The target is a heparinase II/III-like C-terminal domain-containing protein from Litorivicinus lipolyticus.

Target sequence: MNGLSRLLCRYRRLTGKVTHHRRWLAEPTSLIISDELEGRYSNAVAYWHFHPDIQLVPVNDTSFEVTLPQGQVVRLNITGAVVEVRDSTWHPGFGQSVSNTKLALKLSGYTLETHIEWSSG

Starting nanobody (VHH), numbered sequentially along the chain: QVQLQESGGGLVQAGGSLRLSCTVSGRTFSYFTLGWFRQAAGKGREFVAAMRWSDGSTYHTDSVKGRFTISKDSAKNTMYLQMNSLKPEDTAVYYCAHRWVGNLNALESRYTNWGQGTQVTVSS

In silico complex, binder last:
């Protein structure tokens, strides 16, 4: 999971300082990533970038099944954002470009939670 | 799994009209793109039109622009292809295709789910 996906936040500052806090809670079969923005901003978007060999299948508007290259299924649940699936490109080496998928998580407010769950083997 | 069912194909005289339907079932995710492709006998499958489901944005290939109109009924999870001023060159099997990405795209390889197709035959 690590290194196969990246979560990047972008926003436009309206006035004053905007700060971004991210916390991680790791448990045996889950990972919760909590993002909080403070200040005045608009158009806050977090991106998940998936390795080309990952399959991404929506379950509903905020839940996804993510199949890793070796076949393990991970459940991804998003709270606090409107989610879009977009085309993207992945650059594994110099001059190389392959198609992949990203999620655009358009924050509805000040907080975003990403719940990642898998079953123990 | 997304499932696609086309209907509305048939035999029609040149200059006539048909409306094709594509009903989407399976997943409830609302952000996706549907496309229409067609394949004439002995030829490759070619792009006809596509629509982004969320806002209804559309794109048509040049040869059908002005004659074909893509639309939807969100309550019925159905996309339509209204085909007017049909020509014998429009004769083909028409396929509905689906992708979970909202970017409009004419490339066949970018669509992951396909219907079985519906035959449209335009006679002189």
């Amino acid at each position: 999971m690590n290194g196969l996906s990246r979560l990047l936040c972008r926003y436009r500052r309206l006035t004053g300082k905007v700060t971004h806090h991210r916390r991680w809670l790791a448990e045996p079969t889950s990972l919760i990533i909590s993002d909080e923005l403070e200040g005045r901003y608009s158009n806050a978007v977090a991106y998940w970038h998936f390795h080309p060999d990952i399959q991404l299948v929506p379950v509903n508007d905020t839940s996804f099944e993510v199949t890793l290259p070796q076949g393990q299924v991970v459940r991804l649940n998003i709270t606090g954002a409107v989610v879009e699936v977009r085309d993207s490109t992945w650059h594994p080496g110099f001059g190389q470009s392959v198609s992949n998928t990203k999620l655009a998580l358009k924050l509805s407010g000040y907080t975003l939670e990403t719940h990642i769950e898998w079953s123990s083997g | 799994q997304v499932q696609l069912q086309e209907s509305g194909g048939g035999l029609v005289q040149a200059g006539g009209s048909l409306r094709l339907s594509c009903t989407v079932s399976g997943r409830t995710f609302s952000y996706f793109t549907l496309g229409w492709f067609r394949q004439a006998a002995g030829k490759g499958r070619e792009f006809v039109a596509a629509m982004r489901w969320s806002d209804g944005s559309t794109y048509h290939t040049d040869s059908v622009k002005g004659r074909f109109t893509i639309s939807k009924d969100s309550a019925k999870n159905t996309m339509y292809l209204q085909m007017n001023s049909l020509k014998p060159e429009d004769t083909a099997v028409y396929y509905c295709a689906h992708r979970w990405v909202g970017n409009l795209n004419a490339l066949e390889s970018r669509y992951t789910n396909w219907g079985q197709g519906t035959q449209v035959t335009v006679s002189s």

All structures here are computer models, and all binding outcomes are predictions drawn from them rather than measurements.

## Step 1: Position 29

What does F29K, in the binder's CDR1, do to the starting design?

Result: A predicted loss. An aromatic ring gives way to a flexible, positive side chain, but neither design docks reliably, so contacts cannot explain the difference. The starting design remains the reference, the best design so far, on which each mutation is made.

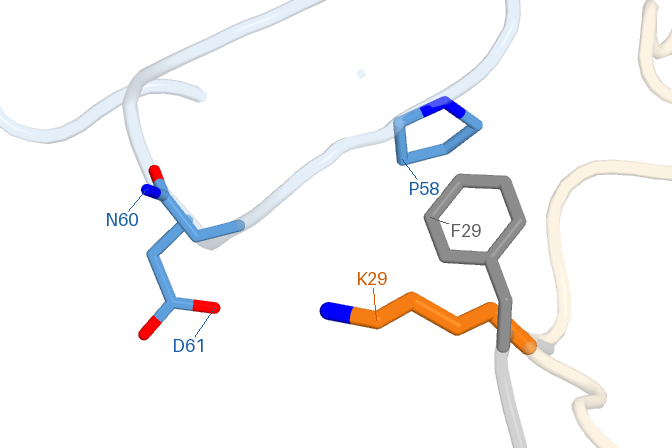
F29K near target P58, N60 and D61, with the old binder overlaid on the new pose, the old side chain gray, the new one orange and target residues blue. Here and below, any dashes link polar atoms that lie close in one sampled model; a bond that most other predictions lack is treated as absent in the text.

## Step 2: Position 31

How does the binder respond to Y31W, also in CDR1?

Result: It is predicted to bind more weakly. Tryptophan offers a larger aromatic surface, but the binder's placement stays uncertain, and the mutation is dropped.

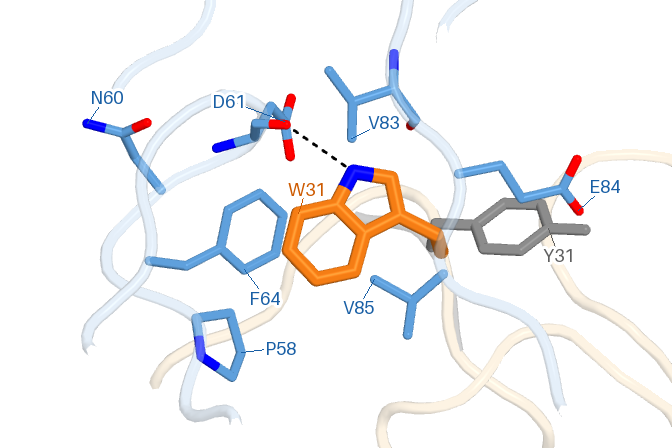
Y31W with target P58, N60, D61, F64 and V83 to V85.

## Step 3: Position 31

What about Y31F?

Result: Predicted binding is reduced. The ring stays and only the hydroxyl goes. Without a dependable pose, no particular hydrogen bond can be blamed, and the reference keeps Y31.

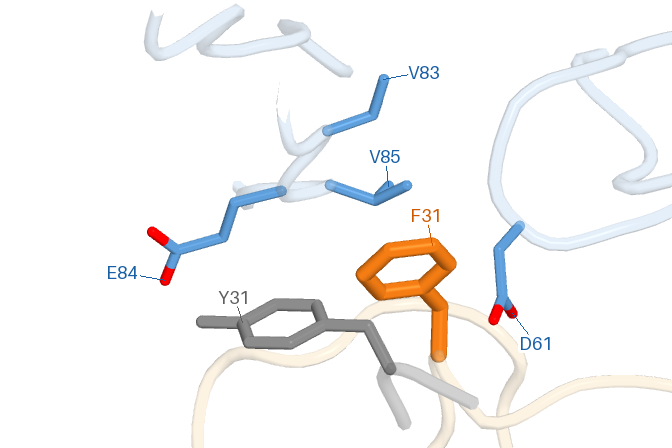
Y31F with target D61, V83, E84 and V85.

## Step 4: Position 103

What follows from N103R in the binder's CDR3?

Result: The mutation is predicted to impair binding and is set aside. A long, positive side chain replaces a short, neutral one, but the pose is too uncertain to show why that matters.

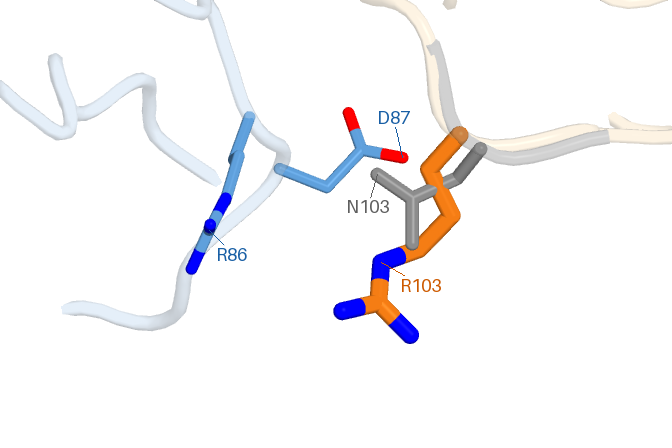
N103R beside target R86 and D87.

## Step 5: Position 28

How does T28I fare in CDR1?

Result: Predicted binding is reduced, so T28 stays. Isoleucine keeps threonine's branched shape but trades its hydroxyl for hydrocarbon. Neither model offers trustworthy contacts to explain the result.

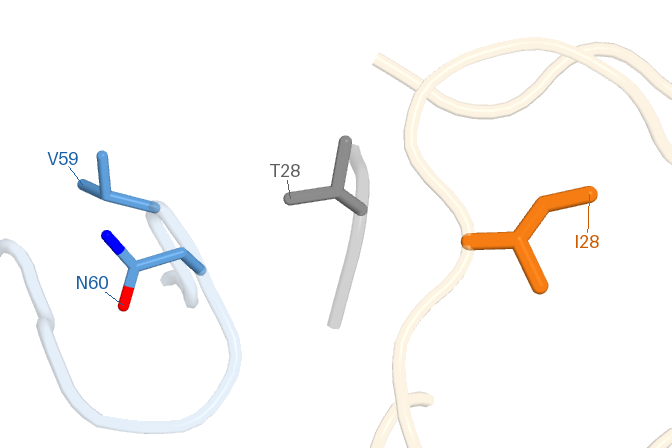
T28I beside target V59 and N60.

## Step 6: Position 99

What is the effect of R99F in CDR3?

Result: A predicted loss. A positive charge is exchanged for a nonpolar ring, and the binder still has no settled position on the target. The reference keeps R99.

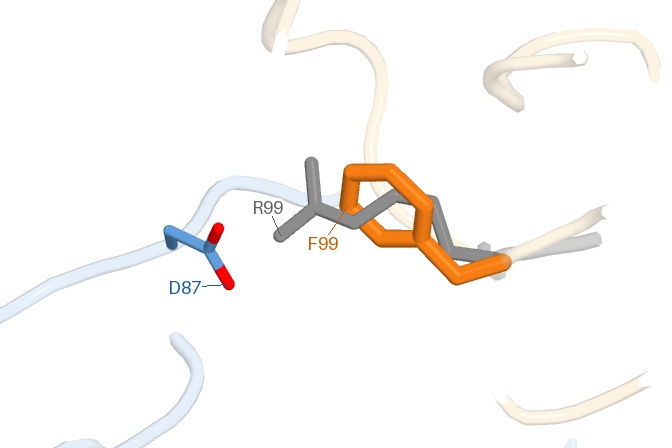
R99F near target D87.

## Step 7: Position 99

And what does R99L do?

Result: This design is predicted to bind more weakly and is discarded. Both nonpolar replacements fall short of arginine, which suggests that charge matters here, though the unreliable poses cannot confirm it.

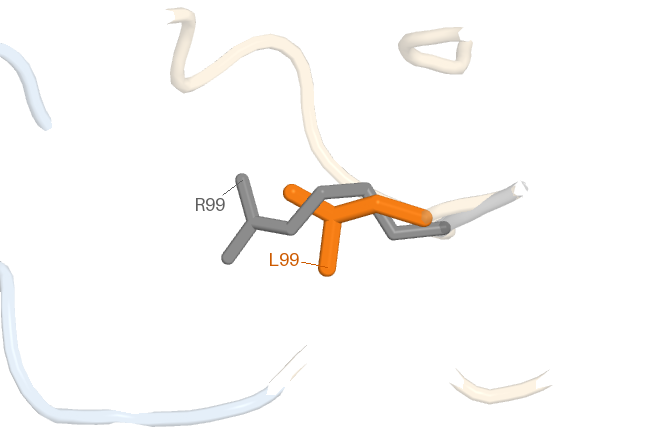
R99L with the old binder overlaid on the new pose and no target residue near enough to draw.

## Step 8: Position 31

What happens with Y31D?

Result: Predicted binding is reduced. A small acidic side chain replaces the ring, and the docking remains too doubtful to supply a reason. The starting design is still the reference.

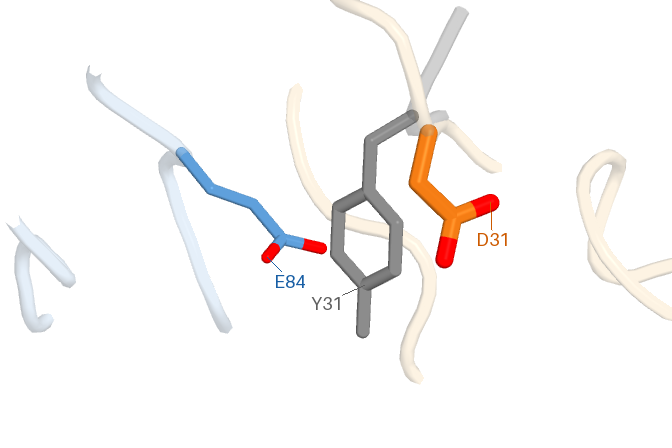
Y31D near target E84, with the old binder overlaid on the new pose.

## Step 9: Position 29

How does F29Y change the design?

Result: A large predicted gain, and F29Y enters the reference. The binder now adopts a well-defined pose. Its Y29 nestles against target P58, N60, D61, F64 and V85, and hydrogen-bonds to the backbone of target V83 and V85.

Tyrosine differs from phenylalanine by just a hydroxyl. The likely explanation is that the ring fills a largely nonpolar patch while the hydroxyl fastens it to the edge of a target strand. Phenylalanine has only the ring, and the lysine of step 1 has neither feature.

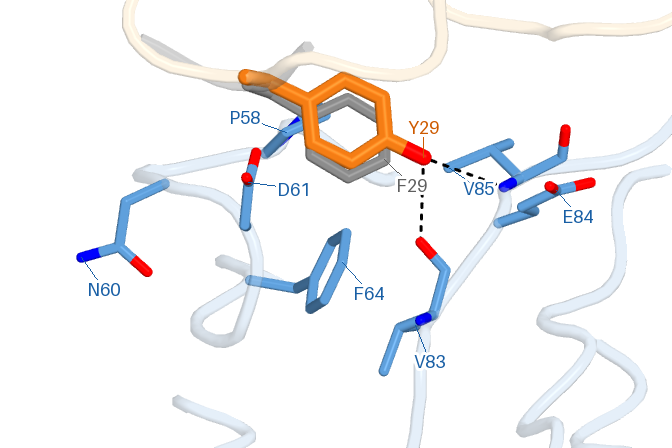
F29Y among target P58, N60, D61, F64 and V83 to V85.

## Step 10: Position 103

What does N103D do to the new reference?

Result: The modelled interface improves, and the mutation is carried forward. Binder N103 lies against target R86 and D87 and hydrogen-bonds to the D87 backbone. Aspartate, nearly the same shape, keeps these contacts and adds a salt bridge to R86.

That attraction seems to outweigh the cost of placing a negative charge near target D87. A positive neighbour would also fit the predicted loss with arginine in step 4, although that pose was uncertain.

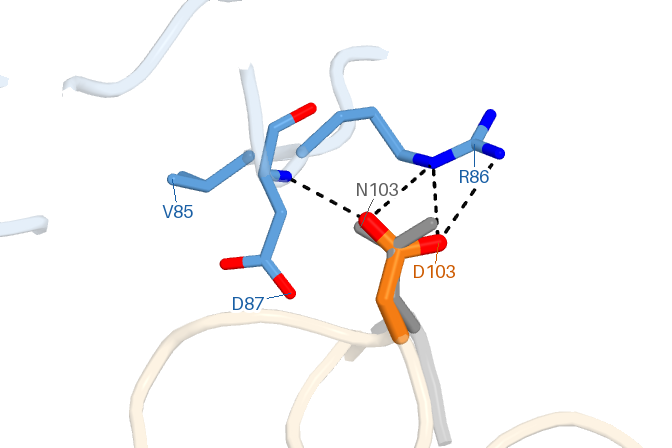
N103D beside target V85, R86 and D87.

## Step 11: Positions 99 and 101

What comes of R99K+V101A, both in CDR3?

Result: The pair is predicted to improve binding, and both join the reference. Binder K99 preserves arginine's salt bridge to target D87, and A101 rests on target V85, R86 and D87 as valine did.

The contact changes lie elsewhere. Binder W100 now meets target V85, while binder R110 gives up a hydrogen bond to target S99, settles against D87 and hydrogen-bonds to the S88 backbone. Smaller side chains may let the loop sit more snugly, but neither mutation is tested alone, so neither can take the credit.

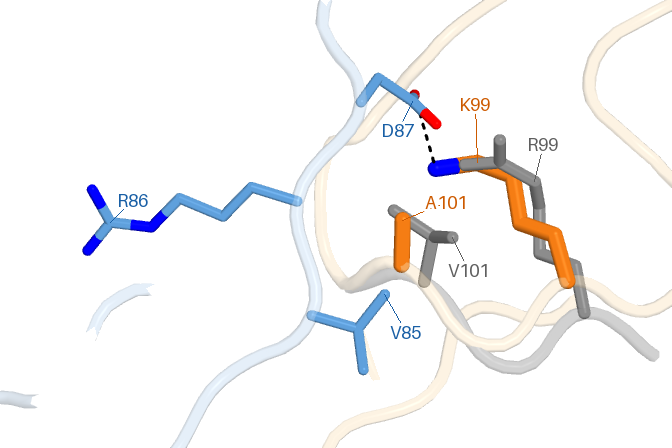
R99K+V101A with target V85, R86 and D87.

## Step 12: Position 28

What does T28G do?

Result: Predicted binding is essentially unchanged, and the reference keeps T28. Threonine hydrogen-bonds to the backbone of target V59, whereas glycine only grazes V59, N60 and D61. The binder also loses a hydrogen bond from S30 to target D61 and the contact of W100 with target V85. These interactions appear dispensable here, a reminder that a lost contact need not bring a predicted loss.

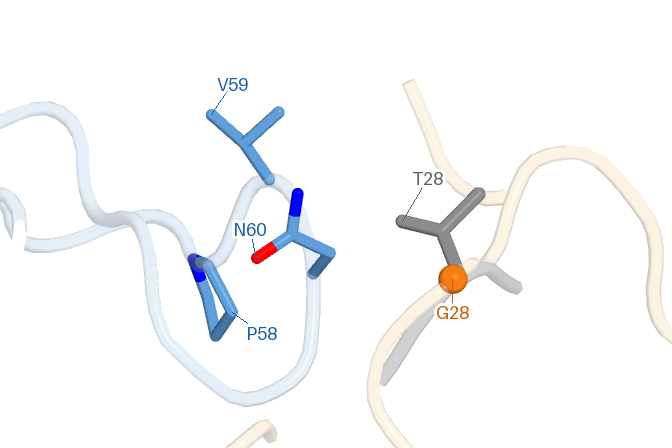
T28G near target P58, V59 and N60.

## Step 13: Position 106

How does A106P, in CDR3, compare with the reference?

Result: There is no clear change in predicted binding, so A106 stays. Neither residue makes lasting contact with the target. Proline restricts the backbone, which the loop seems to tolerate without benefit.

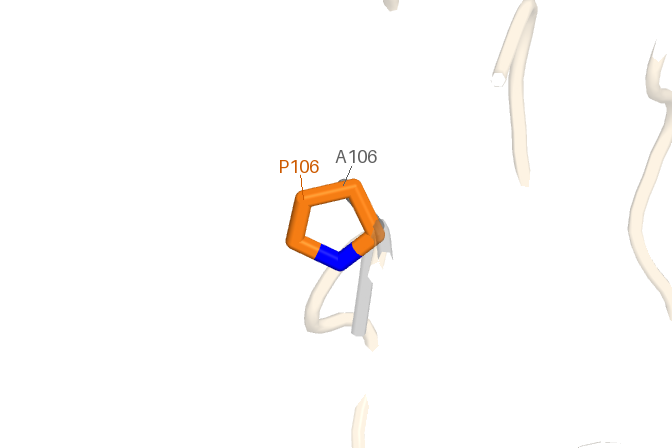
A106P, with no target residue near enough to draw.

## Step 14: Position 29

What is the effect of Y29W?

Result: The modelled interface deteriorates, and Y29 is retained. Tryptophan still lies against target P58, D61, F64 and V85, and it reaches E84, but the contact with N60 and the hydrogen bonds to the V83 and V85 backbone disappear. Binder S30 also loses its hydrogen bonds to target D61, and binder W100 parts from V85.

The bulkier ring probably shifts its neighbours while failing to replace the hydroxyl's bonds. Together with phenylalanine and lysine, it suggests that the site favors tyrosine's particular shape and polar tip.

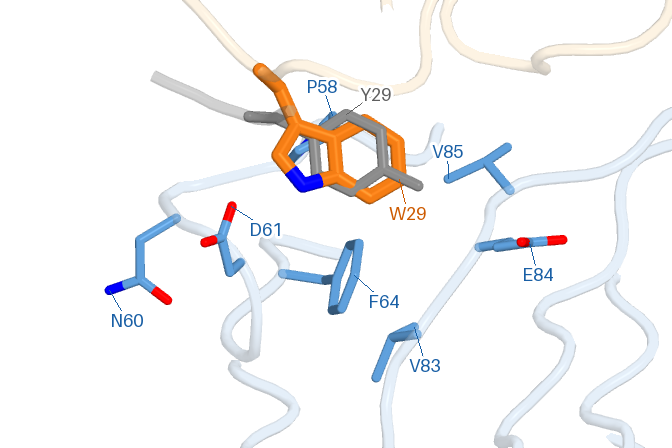
Y29W among target P58, N60, D61, F64 and V83 to V85.

## Step 15: Position 110

What happens with R110Q in CDR3?

Result: A large predicted loss, so the reference keeps R110. Arginine stretches across target D87 and S99 and hydrogen-bonds to the backbone of target S88 and N100. Glutamine still touches D87 and forms a hydrogen bond to S99, but the backbone bonds are gone.

The shorter, neutral side chain probably lacks the reach and the array of hydrogen-bond donors needed to tie these target strands to the binder. Losing a positive charge near D87 may add to the cost.

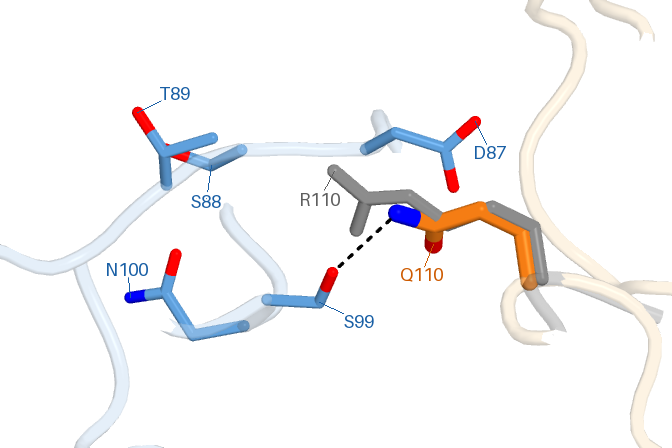
R110Q with target D87, S88, T89, S99 and N100.

## Step 16: Position 100

How does W100Y fare in CDR3?

Result: Predicted binding is about the same, and W100 stays. Binder W100 covers target P58 and V85. Tyrosine covers both and touches V57 as well. Either ring appears adequate for this nonpolar surface, in contrast to the exacting fit at position 29.

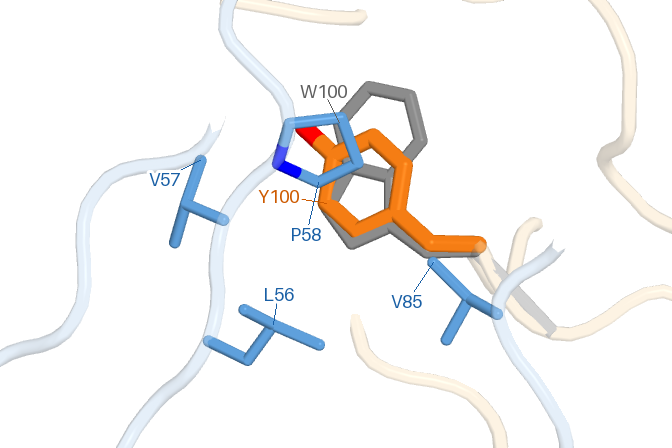
W100Y with target L56, V57, P58 and V85.

## Step 17: Position 31

What does Y31R do?

Result: Predicted binding is effectively unchanged, so the mutation is not adopted. Binder Y31 leans on target V82 and E84, whereas arginine forms a salt bridge with target D61. Binder T28 moves its hydrogen bond from the target's V59 backbone to that of P58 and comes to rest on V59, while binder W100 loses contact with target V85.

The new and lost interactions seem to cancel. This does not make every residue acceptable here, since tryptophan, phenylalanine and aspartate each gave a predicted loss in the poorly docked starting design.

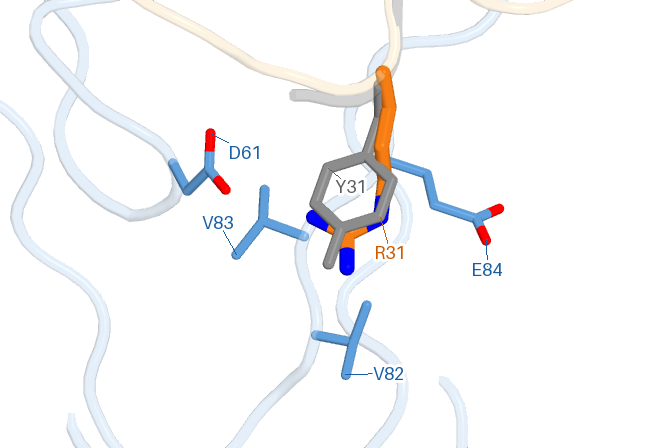
Y31R with target D61, V82, V83 and E84.

## What the target asks of a binder

The best design overall is the reference from step 11, carrying F29Y+R99K+V101A+N103D. It has a confidently modelled interface and is predicted to bind much more tightly than the starting design.

Final sequence: QVQLQESGGGLVQAGGSLRLSCTVSGRTYSYFTLGWFRQAAGKGREFVAAMRWSDGSTYHTDSVKGRFTISKDSAKNTMYLQMNSLKPEDTAVYYCAHKWAGDLNALESRYTNWGQGTQVTVSS

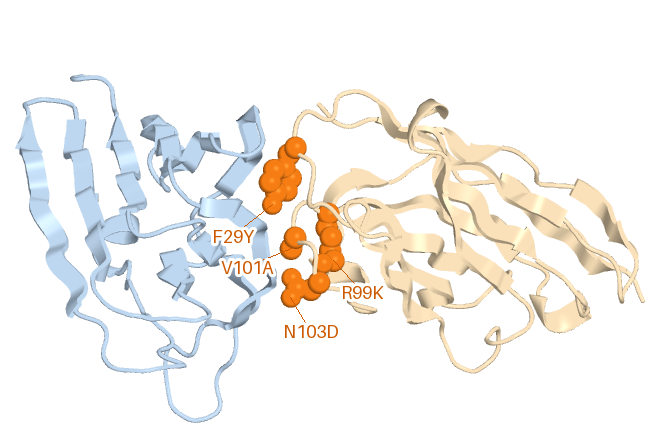
The whole final complex, with the target pale blue, the binder pale orange and the side chains that differ from the start shown as orange spheres.

The predictions favor a binder anchored to exposed backbone on the target's strands. Binder position 29 calls for tyrosine, with its ring against target P58, F64 and V85 and its hydroxyl available to the V83 and V85 backbone. Position 110 calls for arginine, reaching the backbone of target S88 and N100. Between these sites, binder G102 pairs backbone to backbone with target V85.

Around target R86 and D87, the models favor a positive residue at binder position 99, a small one at 101 (tested only together with K99) and aspartate at 103. The salt bridge from D103 to R86 is not evident in the final model, so its role is less certain than that of the K99 bridge to D87. Binder N105 also hydrogen-bonds to D87, and S30 to target D61, though neither is mutated.

There is more latitude elsewhere in the binder: tryptophan or tyrosine at 100, threonine or glycine at 28, tyrosine or arginine at 31, and alanine or proline at 106. The clearest things to avoid are phenylalanine or tryptophan at 29 and glutamine at 110. More tentatively, because those poses are uncertain, the predictions disfavor lysine at 29, isoleucine at 28, tryptophan, phenylalanine or aspartate at 31, nonpolar residues at 99 and arginine at 103.